How does a small helical binder grip a surface made mostly of loops? On this protein-tyrosine-phosphatase from Pseudomonadota, the site mixes aliphatic side chains, tyrosines and glutamines with exposed backbone, so a binder has to cover greasy patches without stranding the polar groups beside them. All structures and binding effects here are computed, and none has been measured.

Target sequence: MFQDILFVCVGNICRSPMAEALLKQHLASAHVHINSAGIAALVGQAVYPEIQGIMDRDGIATGQHQARQLTAQMVRQADLILVMQSSQQSYIHNMESTARGKVHLLGKWQEIEIPDPYQKSEEYVEYVYKLINTSVKDWSSRLWLQEGKDK

Starting binder, 83 residues: QKFNREEAEKVFEKLKNKGKLSKKEIEEAEKQFKEIIEFLKNNPDLPESERLNITPLASQYANLLKGESPSSKELVKEWIKFI

This is the structural model for those sequences.
Amino acid sequence: MFQDILFVCVGNICRSPMAEALLKQHLASAHVHINSAGIAALVGQAVYPEIQGIMDRDGIATGQHQARQLTAQMVRQADLILVMQSSQQSYIHNMESTARGKVHLLGKWQEIEIPDPYQKSEEYVEYVYKLINTSVKDWSSRLWLQEGKDK
Amino acid sequence: QKFNREEAEKVFEKLKNKGKLSKKEIEEAEKQFKEIIEFLKNNPDLPESERLNITPLASQYANLLKGESPSSKELVKEWIKFI
């Protein structure tokens, strides 16, 4: 049972806050803590404007997101850590070797990595958004599928 | 061009716990930050795993220096555009 989910990307302004917001919307009634952080975060930065625009368009709340620097404590506290690319997985394994069993690619179930949409075309940002949304739904399905039987 | 990672780490460790940086300390941090940025710019083919070993130090300097001076703000802007 996973209660603490941590999404990680590099800057914590594009991919990981998008994934965080999408999972929060999907699991609105769960007792699951969903957070994000960046390997090289600009602490206090808001969601990147182009990403915020997509979230606003689709009615997905990002709250008052402020970029956070990933720490070993965050890694230790998380039950599941979802990263965008294998290099980020390796980074976390090197930071905290005890985390090897709980760090997975967000795109695992599609056998993909999630590319960085930062400063790319609107089309590419939309493409990355769709990859993340599909991946978040895949993880939700596999982790909380049994909760859906109440419906 | 090579940057001195050990020196950059030492300078950051020295300065991270200070509440307020002196003009000289800001200049010292800016020097290190600029060297990291230039190294990454001059080595675009660096394997991503190696970039990720260095990139957090650059962002730590950016976080240390944001709001400190006009030159610091320009370096932080440069870093944001680069990453």
């Amino acid at each position: 049972m996973f209660q603490d989910i941590l999404f990680v990307c590099v800057g914590n302004i594009c991919r990981s806050p998008m994934a965080e917001a999408l999972l929060k919307q999907h699991l609105a009634s769960a007792h699951v803590h969903i957070n994000s952080a960046g390997i090289a975060a600009l602490v206090g930065q808001a969601v990147y404007p182009e990403i915020q625009g997509i979230m606003d368009r689709d009615g997905i709340a990002t709250g008052q997101h402020q970029a956070r620097q990933l720490t070993a404590q965050m890694v230790r506290q998380a039950d599941l850590i979802l990263v965008m690319q294998s290099s980020q997985q390796s980074y976390i394994h090197n930071m905290e070797s005890t985390a090897r069993g709980k760090v997975h690619l967000l795109g695992k179930w599609q056998e993909i990595e999630i590319p960085d949409p930062y400063q790319k075309s609107e089309e590419y940002v939309e493409y990355v958004y769709k990859l993340i949304n599909t991946s978040v739904k895949d993880w939700s399905s596999r982790l909380w599928l049994q909760e859906g039987k109440d419906k | 061009q090579k940057f001195n990672r050990e020196e950059a780490e030492k300078v950051f460790e020295k300065l991270k716990n200070k509440g307020k940086l002196s003009k000289k300390e800001i200049e010292e941090a800016e020097k290190q930050f600029k060297e990291i940025i230039e190294f990454l710019k001059n080595n675009p083919d660096l394997p991503e795993s190696e970039r990720l070993n260095i990139t957090p130090l650059a962002s730590q300097y950016a976080n240390l220096l944001k709001g400190e001076s006009p030159s610091s703000k320009e370096l932080v802007k440069e870093w944001i555009k680069f990453i």

The binder meets the target mainly through helix 3, with help from the following loop and helix 4.

## Variant 1: E48S+N63L

E48S+N63L is a poorer predicted binder than the starting design. In helix 3, E48 rests against target S87, while N63 hydrogen-bonds to the backbone of target A41 and V43. Leucine cannot make those bonds, but the variant has no reliable pose and the two mutations cannot be judged separately.

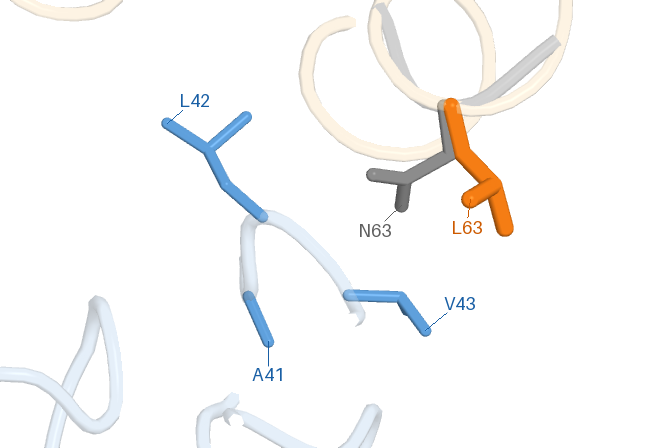
N63L, overlaid on the earlier pose near target A41, L42 and V43, with the old side chain gray, the new one orange and target residues blue. Each close-up shows one of several predicted models, with close polar atoms joined by dashes; a bond that most other predictions lack is treated as absent in the text.

## Variant 2: I80M

The calculation favors I80M, which becomes the parent sequence. This helix 4 position contacts target L42 before and after, though its backbone hydrogen bond to target Y118 drops out of this model. Flexible, unbranched methionine may settle against the leucine more easily.

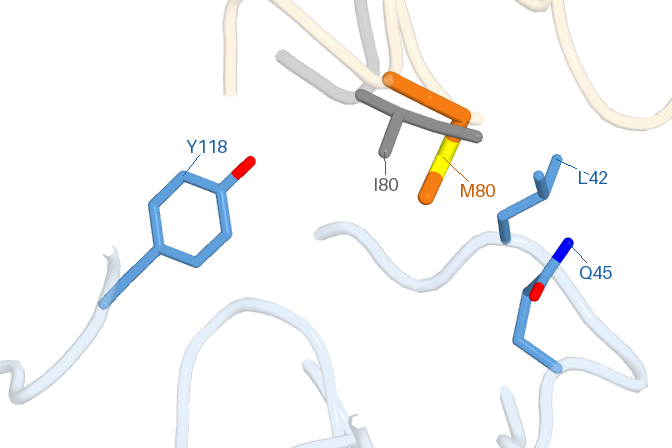
I80M with target L42, Q45 and Y118.

## Variant 3: L52Y

L52Y is predicted to be very harmful. The parent's leucine, in helix 3, nestles against target V10, S87 and Q88. Tyrosine yields no dependable complex, perhaps because its long, rigid side chain does not fit that space.

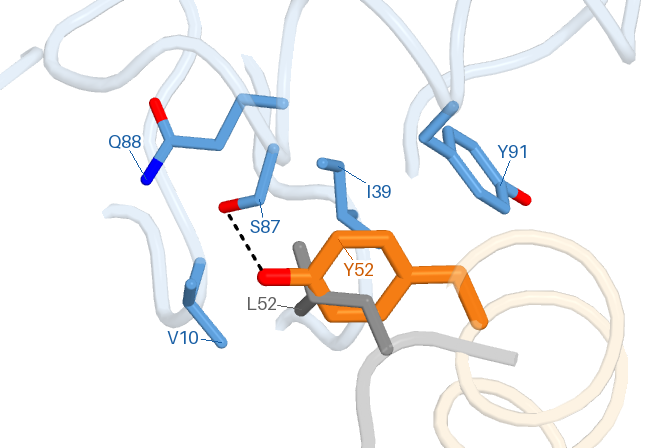
L52Y with target V10, I39, S87, Q88 and Y91.

## Variant 4: S59R

S59R is strongly disfavored by the calculation. In the parent, this helix 3 serine sits against target A40, and with arginine the binder cannot be placed reliably. Two small residues in contact suggest a close approach with little room for a long, charged chain.

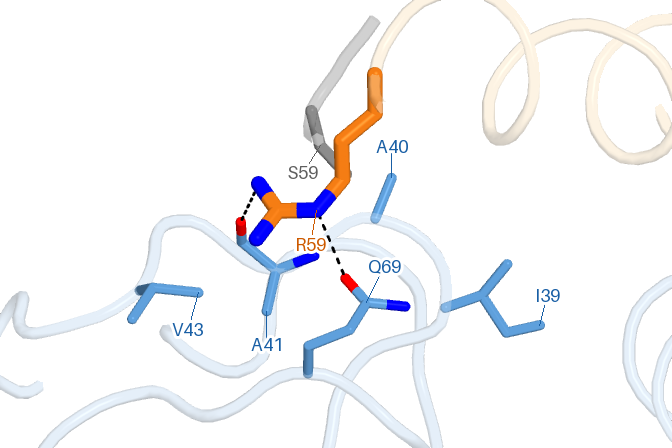
S59R with target I39, A40, A41, V43 and Q69.

## Variant 5: N63M

N63M makes a much poorer predicted binder. Besides bonding to the target backbone, the parent's asparagine lies against target L42 and V43. Methionine might suit those greasy neighbors, but it lacks the amide, which plausibly explains why no convincing pose emerges.

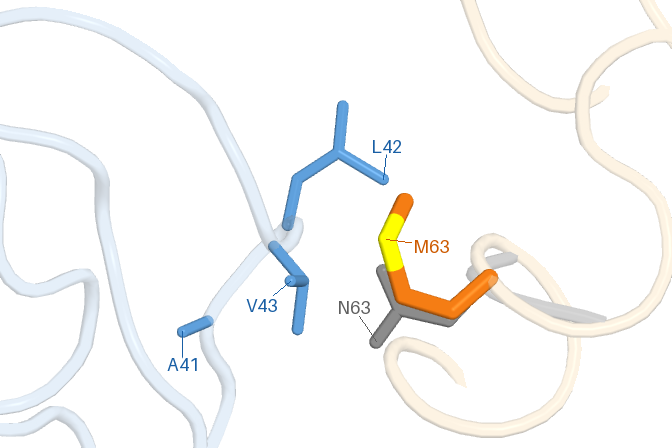
N63M overlaid on the earlier pose, with target A41, L42 and V43.

## Variant 6: P56G+I83A

The calculation strongly disfavors P56G+I83A. P56 in helix 3 contacts target I39 and Y91, while the binder's terminal I83 only grazes target Y118. Glycine removes a nonpolar ring and loosens the backbone, making it a reasonable suspect, but the pose is uncertain and neither mutation is tested alone.

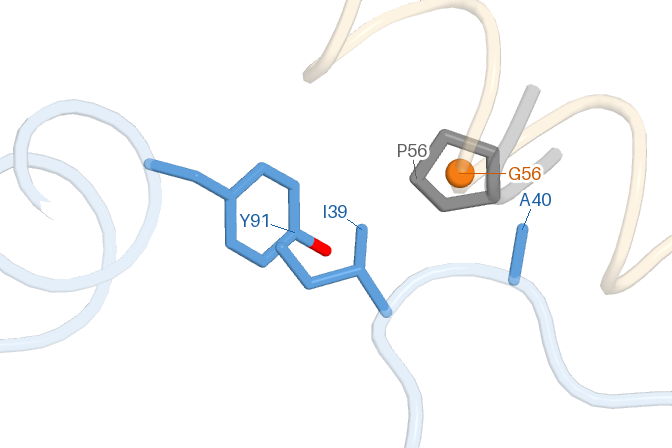
P56G with target I39, A40 and Y91.

## Variant 7: S49R+M80F

S49R+M80F is predicted to be harmful. In helix 3, S49 brushes target S87, whereas arginine finds no lasting partner. F80 keeps the contact with target L42, adds Q45 and makes a backbone hydrogen bond to Y118, and binder P56 gains contact with target A40. These added contacts do not explain the decline, and either mutation could be responsible.

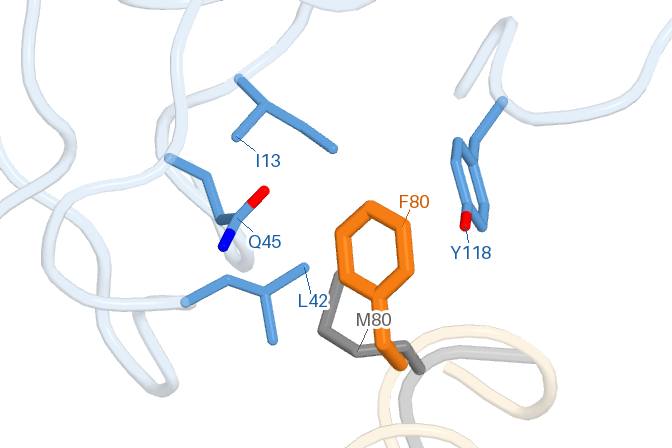
M80F with target I13, L42, Q45 and Y118.

## Variant 8: V76M

V76M is a far poorer predicted binder. The helix 4 valine touches target L42, and methionine leaves the binding mode unresolved. Although a similar swap is favored at position 80, this spot may need a more compact, branched side chain.

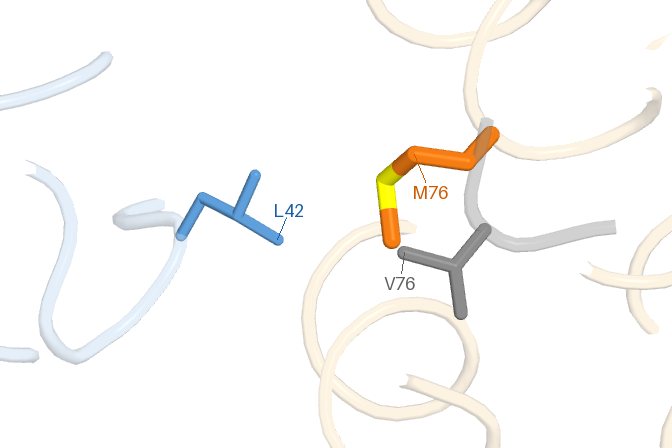
V76M with target L42.

## Variant 9: K66V

A large predicted loss follows K66V. From the loop after helix 3, lysine hydrogen-bonds to the backbone of target V43. The variant has no trustworthy pose, and valine's lack of a side-chain donor is a likely cause.

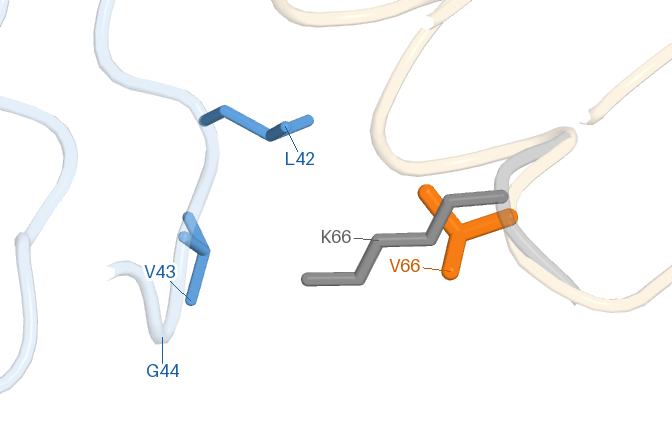
K66V overlaid on the earlier pose, with target L42, V43 and G44.

## Variant 10: S59D

S59D is also predicted to be very harmful. Serine's contact with target A40 gives way to an uncertain complex. Since both charges fare badly here, the trouble is probably added bulk or the cost of burying a charge of either sign.

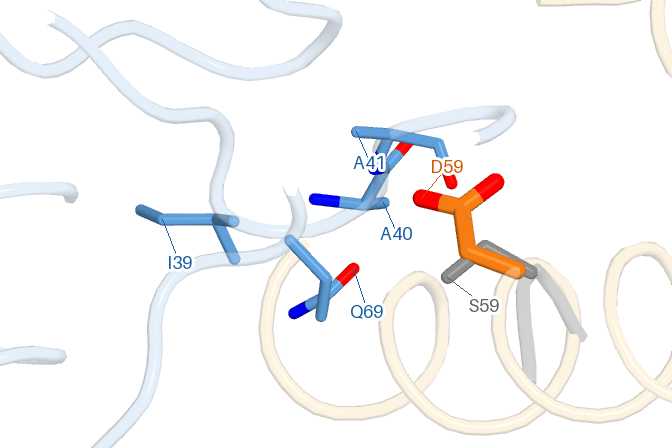
S59D overlaid on the earlier pose, with target I39, A40, A41 and Q69.

## Variant 11: N63E

The calculation weighs heavily against N63E, and no reliable pose results. Glutamate is polar, but it is longer than asparagine, charged, and unable to donate a hydrogen bond. The backbone of target A41 and V43 seems to need a closer match than polarity alone.

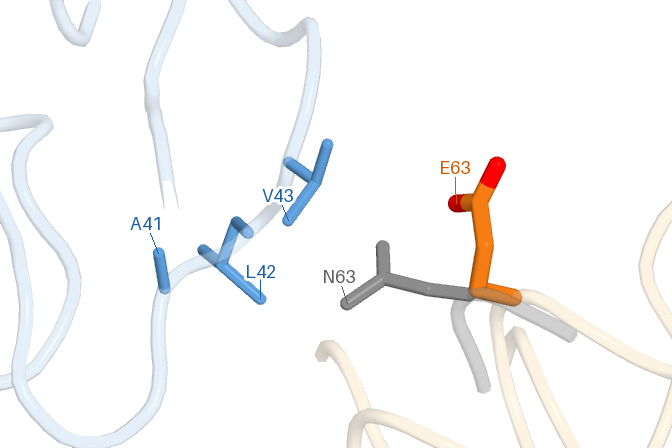
N63E with target A41, L42 and V43.

## Variant 12: L52I

L52I is predicted to be harmless but no real improvement, so leucine stays. Isoleucine keeps target S87 and Q88 and trades V10 for I39 and Y91, while binder E48 loses touch with S87. An aliphatic residue of the same size apparently fills the space about equally well.

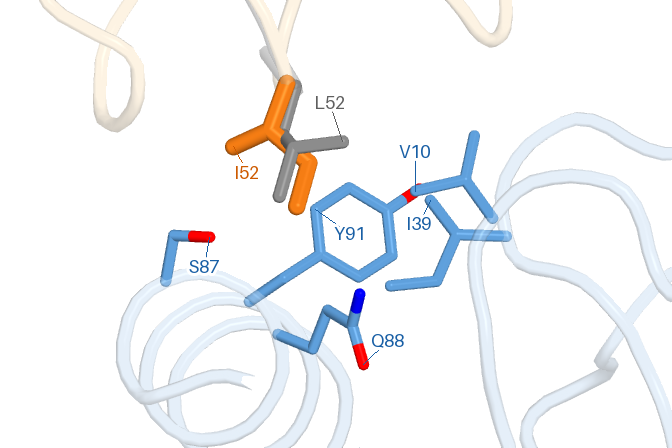
L52I with target V10, I39, S87, Q88 and Y91.

## Variant 13: N63A

N63A is a much poorer predicted binder, with no dependable placement. Alanine is too small for crowding to be a likely cause. What it shares with methionine and glutamate is the missing amide, which points to asparagine's hydrogen bonds to the target backbone.

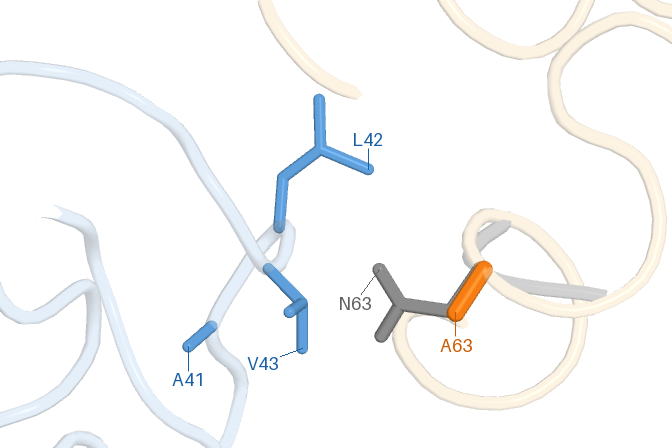
N63A overlaid on the earlier pose, with target A41, L42 and V43.

## Variant 14: I83Q

I83Q is strongly favored by the calculation and joins I80M in the parent sequence. Where the terminal isoleucine hardly reaches target Y118, glutamine lies against it. Its longer chain may meet the tyrosine while keeping a polar tip comfortable in water.

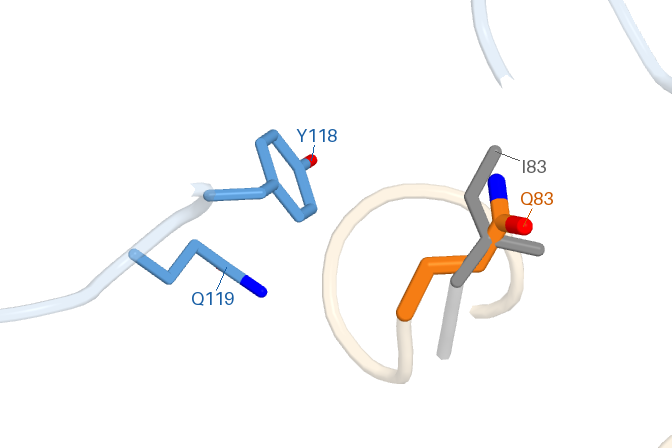
I83Q with target Y118 and Q119.

## Variant 15: S59A+V76I

S59A+V76I is a better predicted binder, and both mutations are carried forward. A59 still contacts target A40, and I76 still contacts target L42. Elsewhere, binder E48 gains a hydrogen bond to target Q88, and binder K81 loses a backbone hydrogen bond to target Q119. Alanine stays small and isoleucine stays branched, so a snugger nonpolar fit is plausible, but neither can be credited alone.

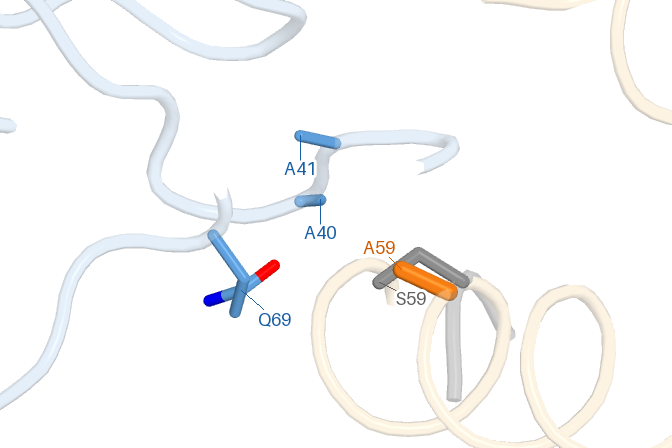
S59A with target A40, A41 and Q69.

## Variant 16: K66L

K66L is disfavored by the calculation, so lysine remains. Leucine merely skims target L42 and V43, the hydrogen bond to the V43 backbone disappears, and binder L52 loses contact with target V10. As with valine, a greasy side chain seems a poor substitute for the donor.

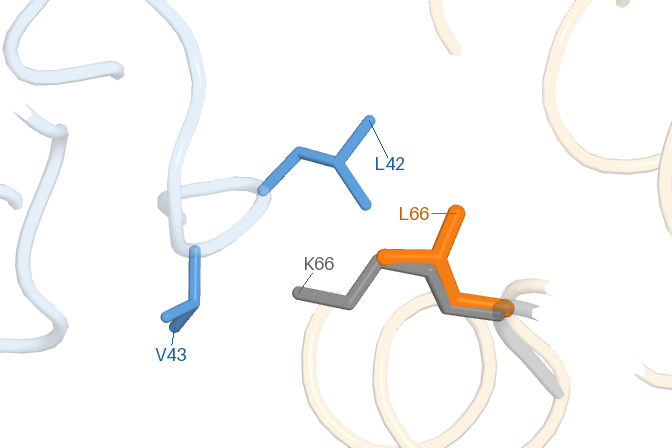
K66L with target L42 and V43.

## What this target wants

The best design is S59A+V76I+I80M+I83Q, a far better predicted binder than the start, with a confidently modelled interface.

Final sequence: QKFNREEAEKVFEKLKNKGKLSKKEIEEAEKQFKEIIEFLKNNPDLPESERLNITPLAAQYANLLKGESPSSKELIKEWMKFQ

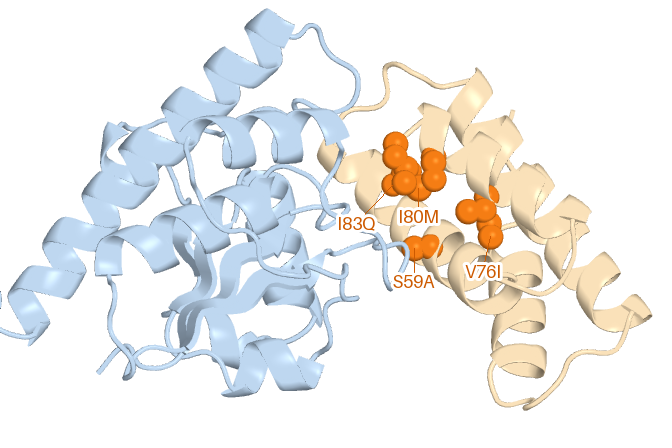
The final complex, with the target pale blue, the binder pale orange and side chains that differ from the start as orange spheres.

The predictions favor keeping N63 and K66 as hydrogen-bond partners for the target backbone at A41 and V43. Every replacement tried at either position is disfavored. Nearby, binder position 59 suits a small, uncharged residue against target A40, while target L42 is covered by a branched aliphatic residue at 76 and methionine at 80. Glutamine at 83, against target Y118, gives the largest predicted gain from one mutation.

Earlier in helix 3, position 52 takes leucine or isoleucine beside target S87 and Q88. Binder E48 hydrogen-bonds to those two residues and P56 rests on target Y91, although neither is tested alone.

The calculation argues against tyrosine at 52, a charge at 59, methionine at 76, and trading the backbone hydrogen bonds of N63 or K66 for nonpolar contact.